The target, a phosphotyrosine protein phosphatase I domain-containing protein from Streptomycetaceae: MRLLVVCVGNHIRSPIAAAALAAQGGDDVVVRSAGLRYRHVGKGPHSNAVRAAAEHGYDIEDHIAVKVNFRLLEWADTILAMDHTVLDELPATADEQTTPKLHLYLDGEDVHDPWEDAYTAFQDCVAVIERGAARHLP

The starting design, a 68-residue minibinder: SLEEREEEVEEFLEIMSEKFGLDYEFLKDLLRFQYQQIFPDPEELIKNISDRDLAEFYSDIKEYVEEQ

In silico complex, binder last:
């Protein structure tokens, strides 16, 4: 099953979620991540995201941010929006095949963006993502 | 041909560079990074990148510039 995880920047939340889904899903899944905005394209993850993910055994150091495009949307069987910004905006710029595949990562909630917060917010982000991963696996 | 496609992509990036006031090499790098997972080899990128891909890239860069 091909999973695409999308957050705004593709430098914190969605790389962590891709790692958690891949670790829990094993050979049953292939997971990619992308961002809604171009701001971080070509750059690695936030250093606090790398550090916090590593505490849970996830290695995201080699991740390079990309913006979501039609090829990634077509590739995916399921598209997981980290928050309502992605859930609401992605359909407006994507083709009509995207909406049926698009689901919120947490049930009725956003995964909080820790970008401007203290390190503990990054740790909480990893924990929340890890706990939310299993419901998306086959 | 690959040579013809390369010239087409380069010309497209030159037009974008002039239109958006962005450095040509910067745009070339962004295109490479954006498609790296799909086309990891630069030659495969040029050979296989479609006009639809380029149109989407153009739209993304336009939005990026407007947000600055």

The site took in two loop segments of the target, Tyr38 to Gly42 and Ile64 to Asn69, and a helix carrying Phe70 and Arg71. The binder met it mainly with its second and fourth helices. All structures and binding effects here were computed rather than measured, and reflect how a structure prediction model judged the interface.

## Mutant 1: Gln34

Leucine went in place of the binder's Gln34, which reached from helix 2 to lie against target Lys67 and hydrogen bond to its backbone. In silico, the edit lowered affinity sharply. The mutant could not be placed reliably on the target, so its contacts are unknown. Leucine's side chain cannot hydrogen bond, which suggests a polar anchor was lost.

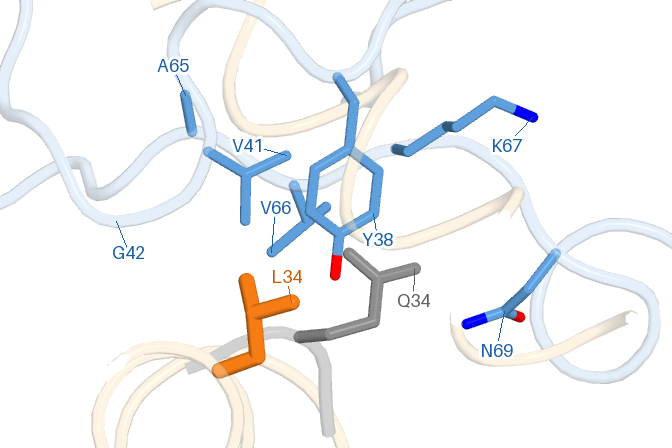
Leucine (orange) in place of Gln34 (gray), overlaid on the starting pose, with target residues including Tyr38, Lys67 and Asn69 in blue. In every panel, a dashed line is a polar contact in that particular model; a bond that most other predictions lack is treated as absent in the text.

## Mutant 2: Phe33

Histidine took the place of Phe33, a helix 2 residue resting on target Gly42. This was expected to make the binder neither tighter nor looser than the current lead, still the starting design. His33 kept Gly42 and added target Ile64, while binder Leu30 picked up target Val41, all without evident benefit.

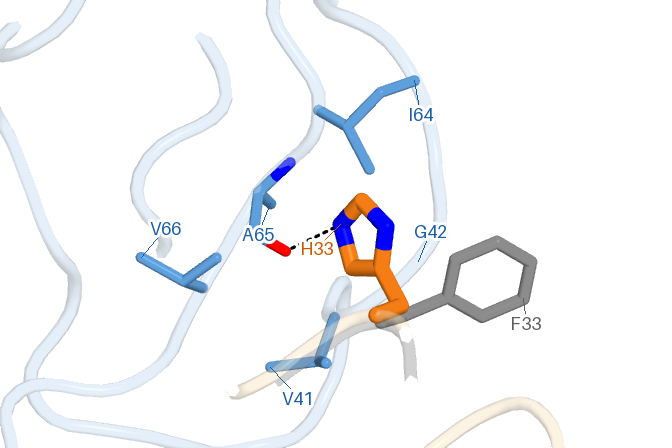
Histidine in place of Phe33, with target Gly42 and Ile64.

## Mutant 3: Glu56

On helix 4, glutamine went in place of Glu56, which touched target Asn69 and Phe70 and hydrogen bonded to the Phe70 backbone. Predicted binding held steady. The amide lost the packing against Phe70 but kept Asn69 and the hydrogen bond, so the charge seemed dispensable.

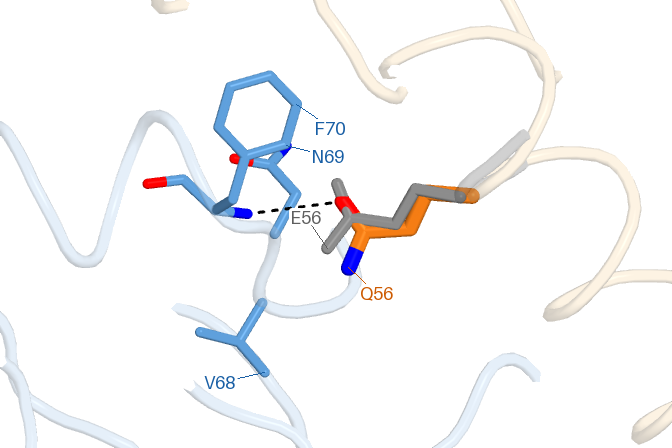
Glutamine in place of Glu56, with target Asn69 and Phe70.

## Mutant 4: Glu67

Aspartate stood in place of the binder's Glu67, at the end of helix 4 and without a lasting target contact. The mutant was predicted to bind about as well as the current lead. The shorter acid found no partner either.

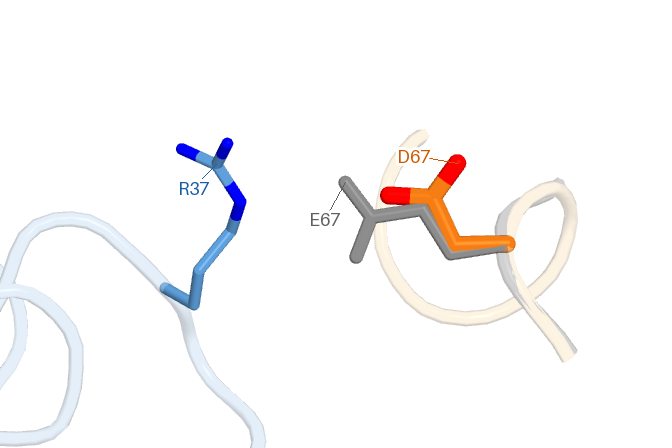
Aspartate in place of Glu67, with target Arg37.

## Mutant 5: Leu30

Tyrosine went in place of Leu30, which leaned on target Tyr38 from helix 2. The edit was predicted to be detrimental to binding. Yet Tyr30 touched both Tyr38 and Val41 of the target and hydrogen bonded to the Val41 backbone. The contacts do not explain the loss, though the bulky ring may have been awkward to accommodate.

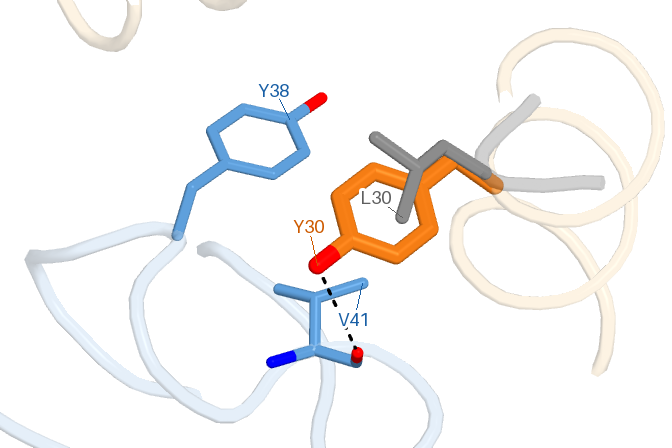
Tyrosine in place of Leu30, with target Tyr38 and Val41.

## Mutant 6: Phe57

Leucine took the place of Phe57, a helix 4 residue that only grazed target Tyr38. In silico, affinity was essentially unaltered. Leucine brushed the same ring, so this marginal contact apparently did not require an aromatic side chain.

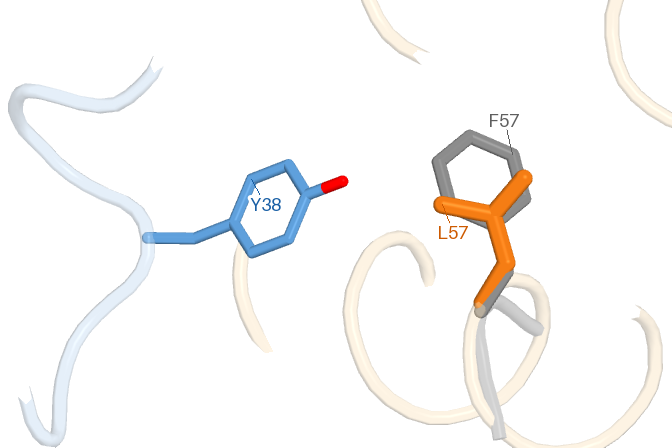
Leucine in place of Phe57, with target Tyr38.

## Mutant 7: Gln36

Arginine went in place of Gln36 on helix 2, just within reach of target Ile64. As modelled, the binder was no tighter or looser than the current lead. The longer side chain settled against Ile64, but extra contact there again seemed to count for little.

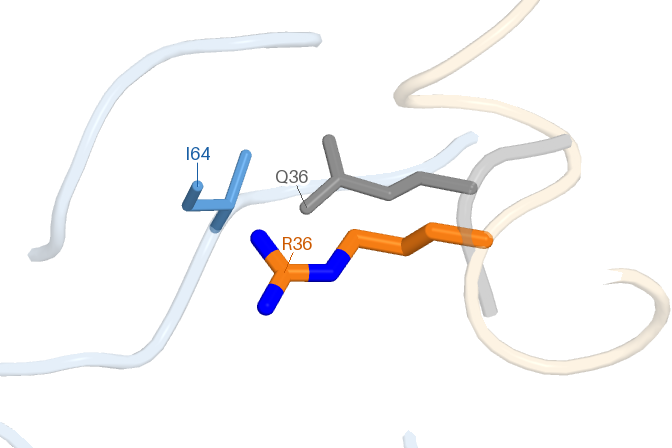
Arginine in place of Gln36, with target Ile64.

## Mutant 8: Asp60

Tryptophan stood in place of Asp60, a helix 4 residue that lay against target Tyr38 and Lys67 and formed a salt bridge with the lysine. Computed binding was far lower. The indole spread over target Lys67, Val68 and Asn69, giving up both Tyr38 and the salt bridge. A large neutral surface was probably a poor exchange for a matched charge.

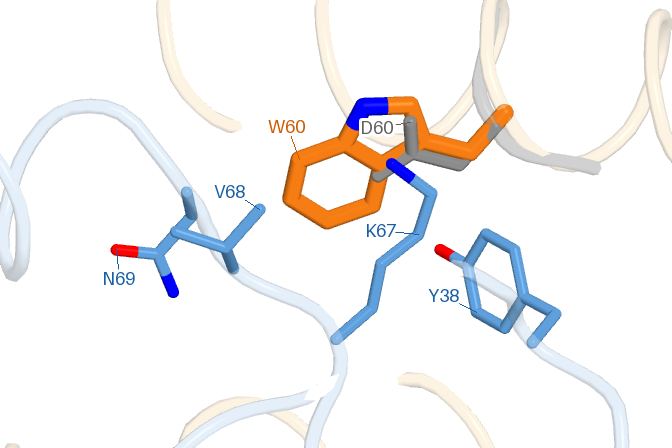
Tryptophan in place of Asp60, with target Tyr38, Lys67, Val68 and Asn69.

## Mutant 9: Gln37

Glutamate went in place of Gln37, which skimmed target Arg32 and Val66 from helix 2. Relative to the current lead, the mutant was expected to bind about the same. Glu37 kept only a faint contact with Arg32 and formed no salt bridge, which may be why the added charge brought nothing.

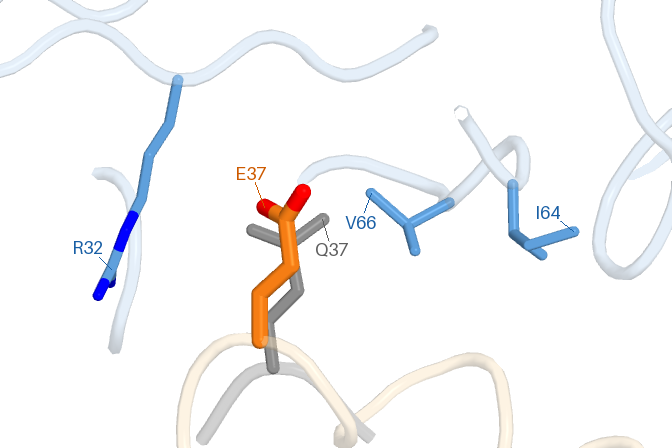
Glutamate in place of Gln37, with target Arg32 and Val66.

## Mutant 10: Phe33

Isoleucine took the place of Phe33, the ring lying on target Gly42. The edit was modelled as beneficial for binding, and this mutant became the current lead. Ile33 still touched just Gly42, so no new partner explains the gain. Glycine leaves the loop backbone exposed, and a compact aliphatic group may have fitted it better than a ring.

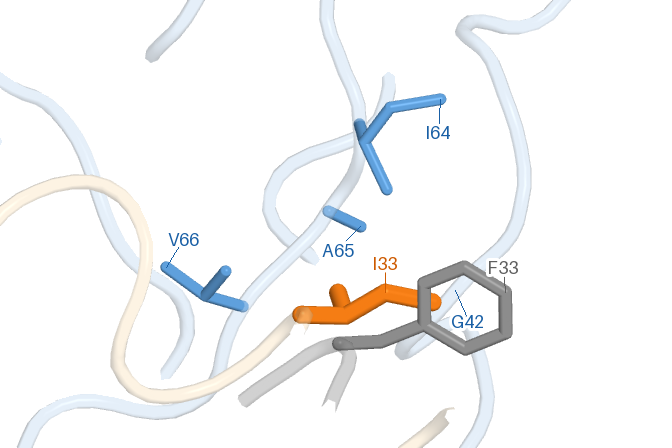
Isoleucine in place of Phe33, with target Gly42, Ile64 and Val66.

## Mutant 11: Tyr35

With Ile33 retained, histidine went in place of Tyr35, a helix 2 residue in glancing contact with target Asn69 and Arg71. In silico, affinity rose, and the edit was carried forward. His35 itself stayed peripheral. Its neighbor Gln34, however, gained packing against target Tyr38 and Val66 and a hydrogen bond from its own backbone to Asn69, while binder Ile38 left Arg71. The benefit may have come indirectly, from a reseating of helix 2.

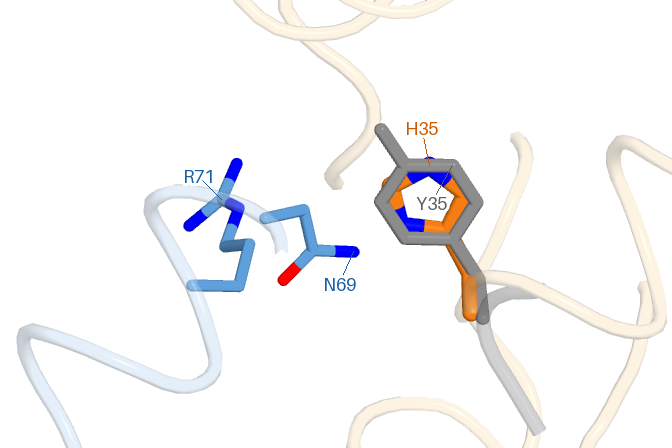
Histidine in place of Tyr35, with target Asn69 and Arg71.

## Mutant 12: Ser50

Threonine stood in place of Ser50, in the loop before helix 4, at the fringe of target Phe70 and Arg71. This was predicted neither to tighten nor to loosen binding relative to the current lead. Both contacts stayed faint, so the extra methyl group apparently found little to do.

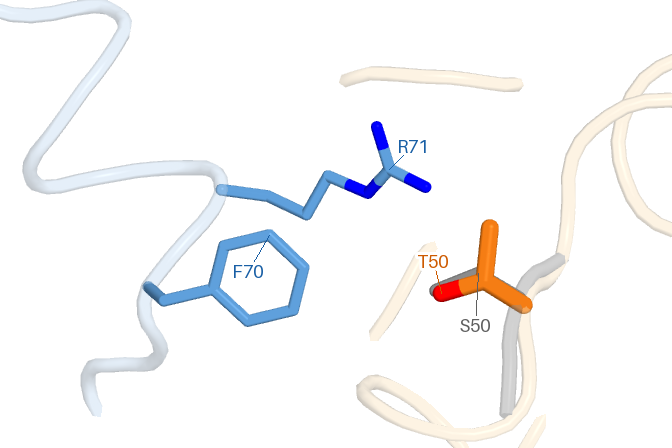
Threonine in place of Ser50, with target Phe70 and Arg71.

## Mutant 13: Asp53

Proline went in place of Asp53, which sat early in helix 4, touching target Phe70 and forming a salt bridge with Arg71. Predicted binding was much lower. Pro53 scarcely reached Arg71, and binder Ile38 returned to that arginine. Losing the charge pair and the Phe70 contact is the likely cause, though proline may also have disturbed the backbone.

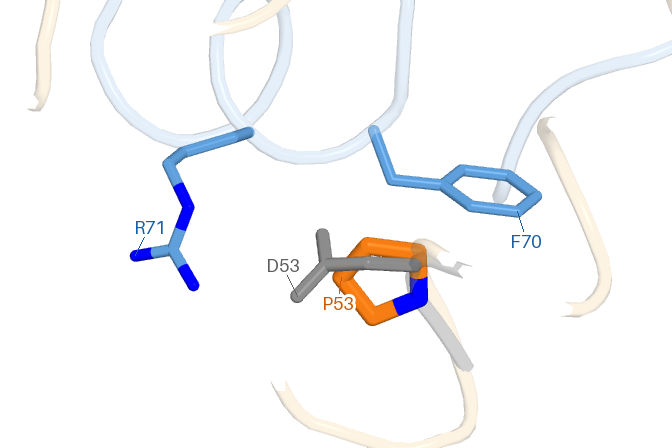
Proline in place of Asp53, with target Phe70 and Arg71.

## Mutant 14: Leu30

Glutamine took the place of Leu30, which by now rested on target Tyr38 and Val41. The mutant was predicted to bind better than the current lead, and replaced it. Gln30 traded that packing for a hydrogen bond to Tyr38, while binder Gln34 took up Val41. A slim, flexible amide may have suited the tyrosine's polar character without the bulk of the ring tried earlier.

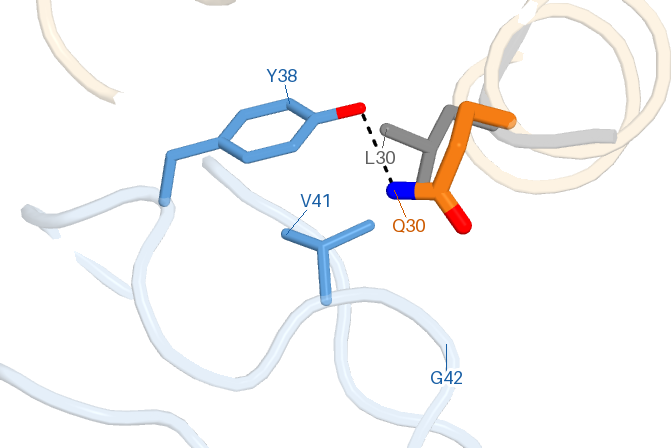
Glutamine in place of Leu30, with target Tyr38 and Val41.

## Mutant 15: Tyr64

Phenylalanine went in place of the binder's Tyr64, which met target Tyr38 from helix 4. The edit was computed to be neutral for binding. Phe64 held Tyr38 and added target Arg39, suggesting that the hydroxyl contributed little.

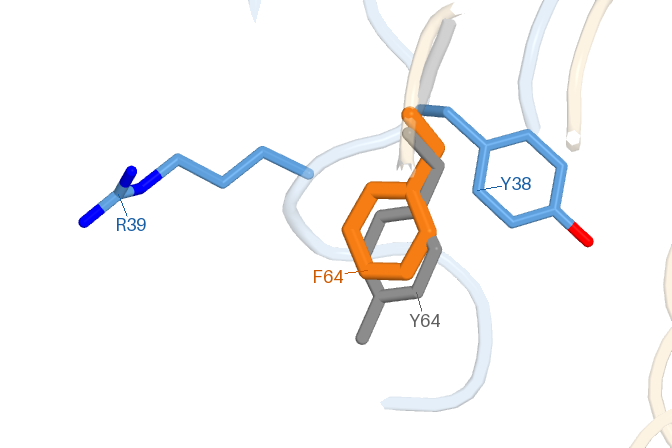
Phenylalanine in place of Tyr64, with target Tyr38 and Arg39.

## Mutant 16: Ile33

Histidine stood in place of Ile33, which covered target Gly42. In silico, the edit lowered affinity. As before, His33 touched target Gly42 and Ile64. Histidine had matched phenylalanine and now fell short of isoleucine, consistent with a preference for a branched aliphatic group over either ring.

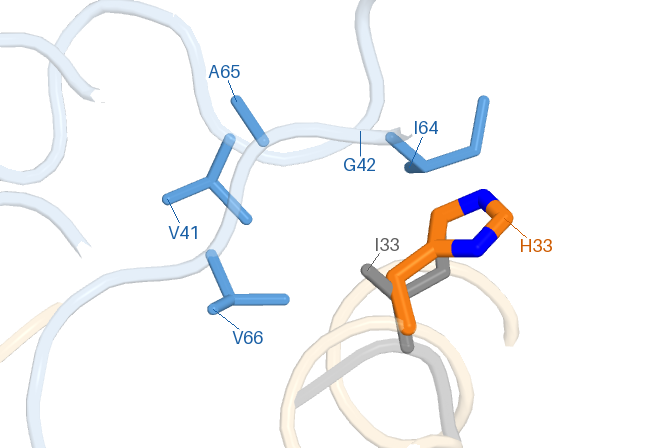
Histidine in place of Ile33, with target Gly42 and Ile64.

## Mutant 17: Phe39

Tyrosine went in place of Phe39, which lay against target Arg71 from the loop after helix 2. The binder was modelled as neither tighter nor looser than the current lead. Tyr39 only brushed Arg71, so close packing here appeared not to be critical.

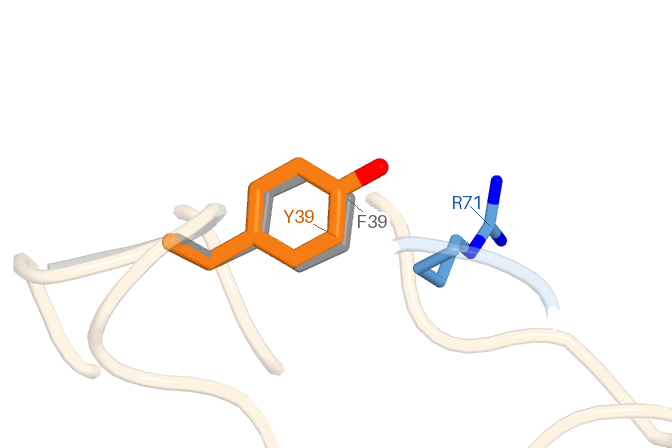
Tyrosine in place of Phe39, with target Arg71.

## Mutant 18: Asp60

Glycine took the place of Asp60, still against target Tyr38 and paired with Lys67. Modelled binding was lower. Gly60 hardly reached either residue, but binder Glu63 gained a salt bridge with Lys67 and a hydrogen bond to the Tyr38 backbone. That substitute acid apparently compensated only in part, and glycine may also have destabilized the helix.

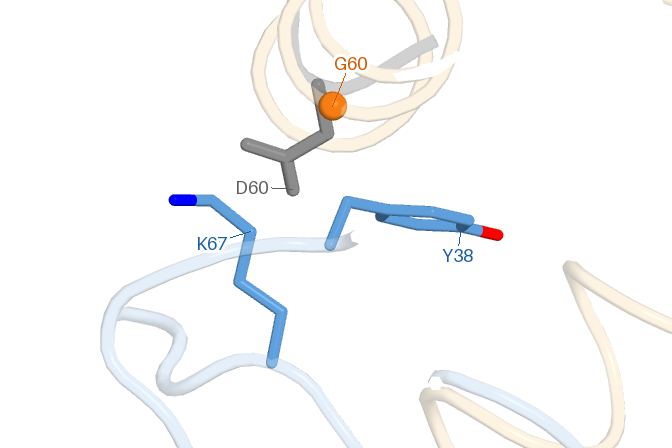
Glycine in place of Asp60, with target Tyr38 and Lys67.

## The final design and what the target wants

The best design was mutant 14, carrying Gln30, Ile33 and His35, and it was predicted to bind far better than the start: SLEEREEEVEEFLEIMSEKFGLDYEFLKDQLRIQHQQIFPDPEELIKNISDRDLAEFYSDIKEYVEEQ

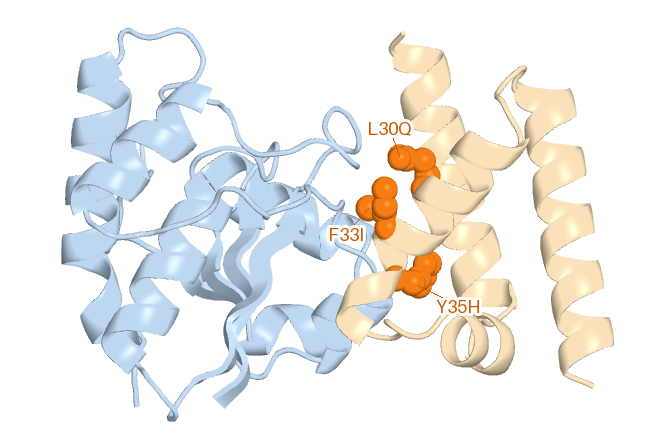
The final complex, with the target pale blue, the binder pale orange, and the side chains of Gln30, Ile33 and His35 as orange spheres.

The predictions favor a binder held by polar anchors: Gln34 hydrogen bonding to the backbone of target Lys67, Asp60 pairing with that lysine's charge, and Asp53 pairing with target Arg71 beside Phe70. Every replacement tried at these positions weakened predicted binding.

Around the anchors, they favor a slim hydrogen-bonding side chain at binder position 30, facing target Tyr38, and a branched aliphatic one at 33, over target Gly42. Histidine is preferred to tyrosine at 35, perhaps for how it seats Gln34. Binder positions 36, 37, 39, 50, 56, 57, 64 and 67 each tolerated the one edit tried, without gain.

The predictions argue against leucine at 34, proline at 53, tryptophan or glycine at 60, tyrosine at 30 and a return to a ring at 33. They also discourage adding contact for its own sake, since several mutants touched more of the target without any expected gain in affinity.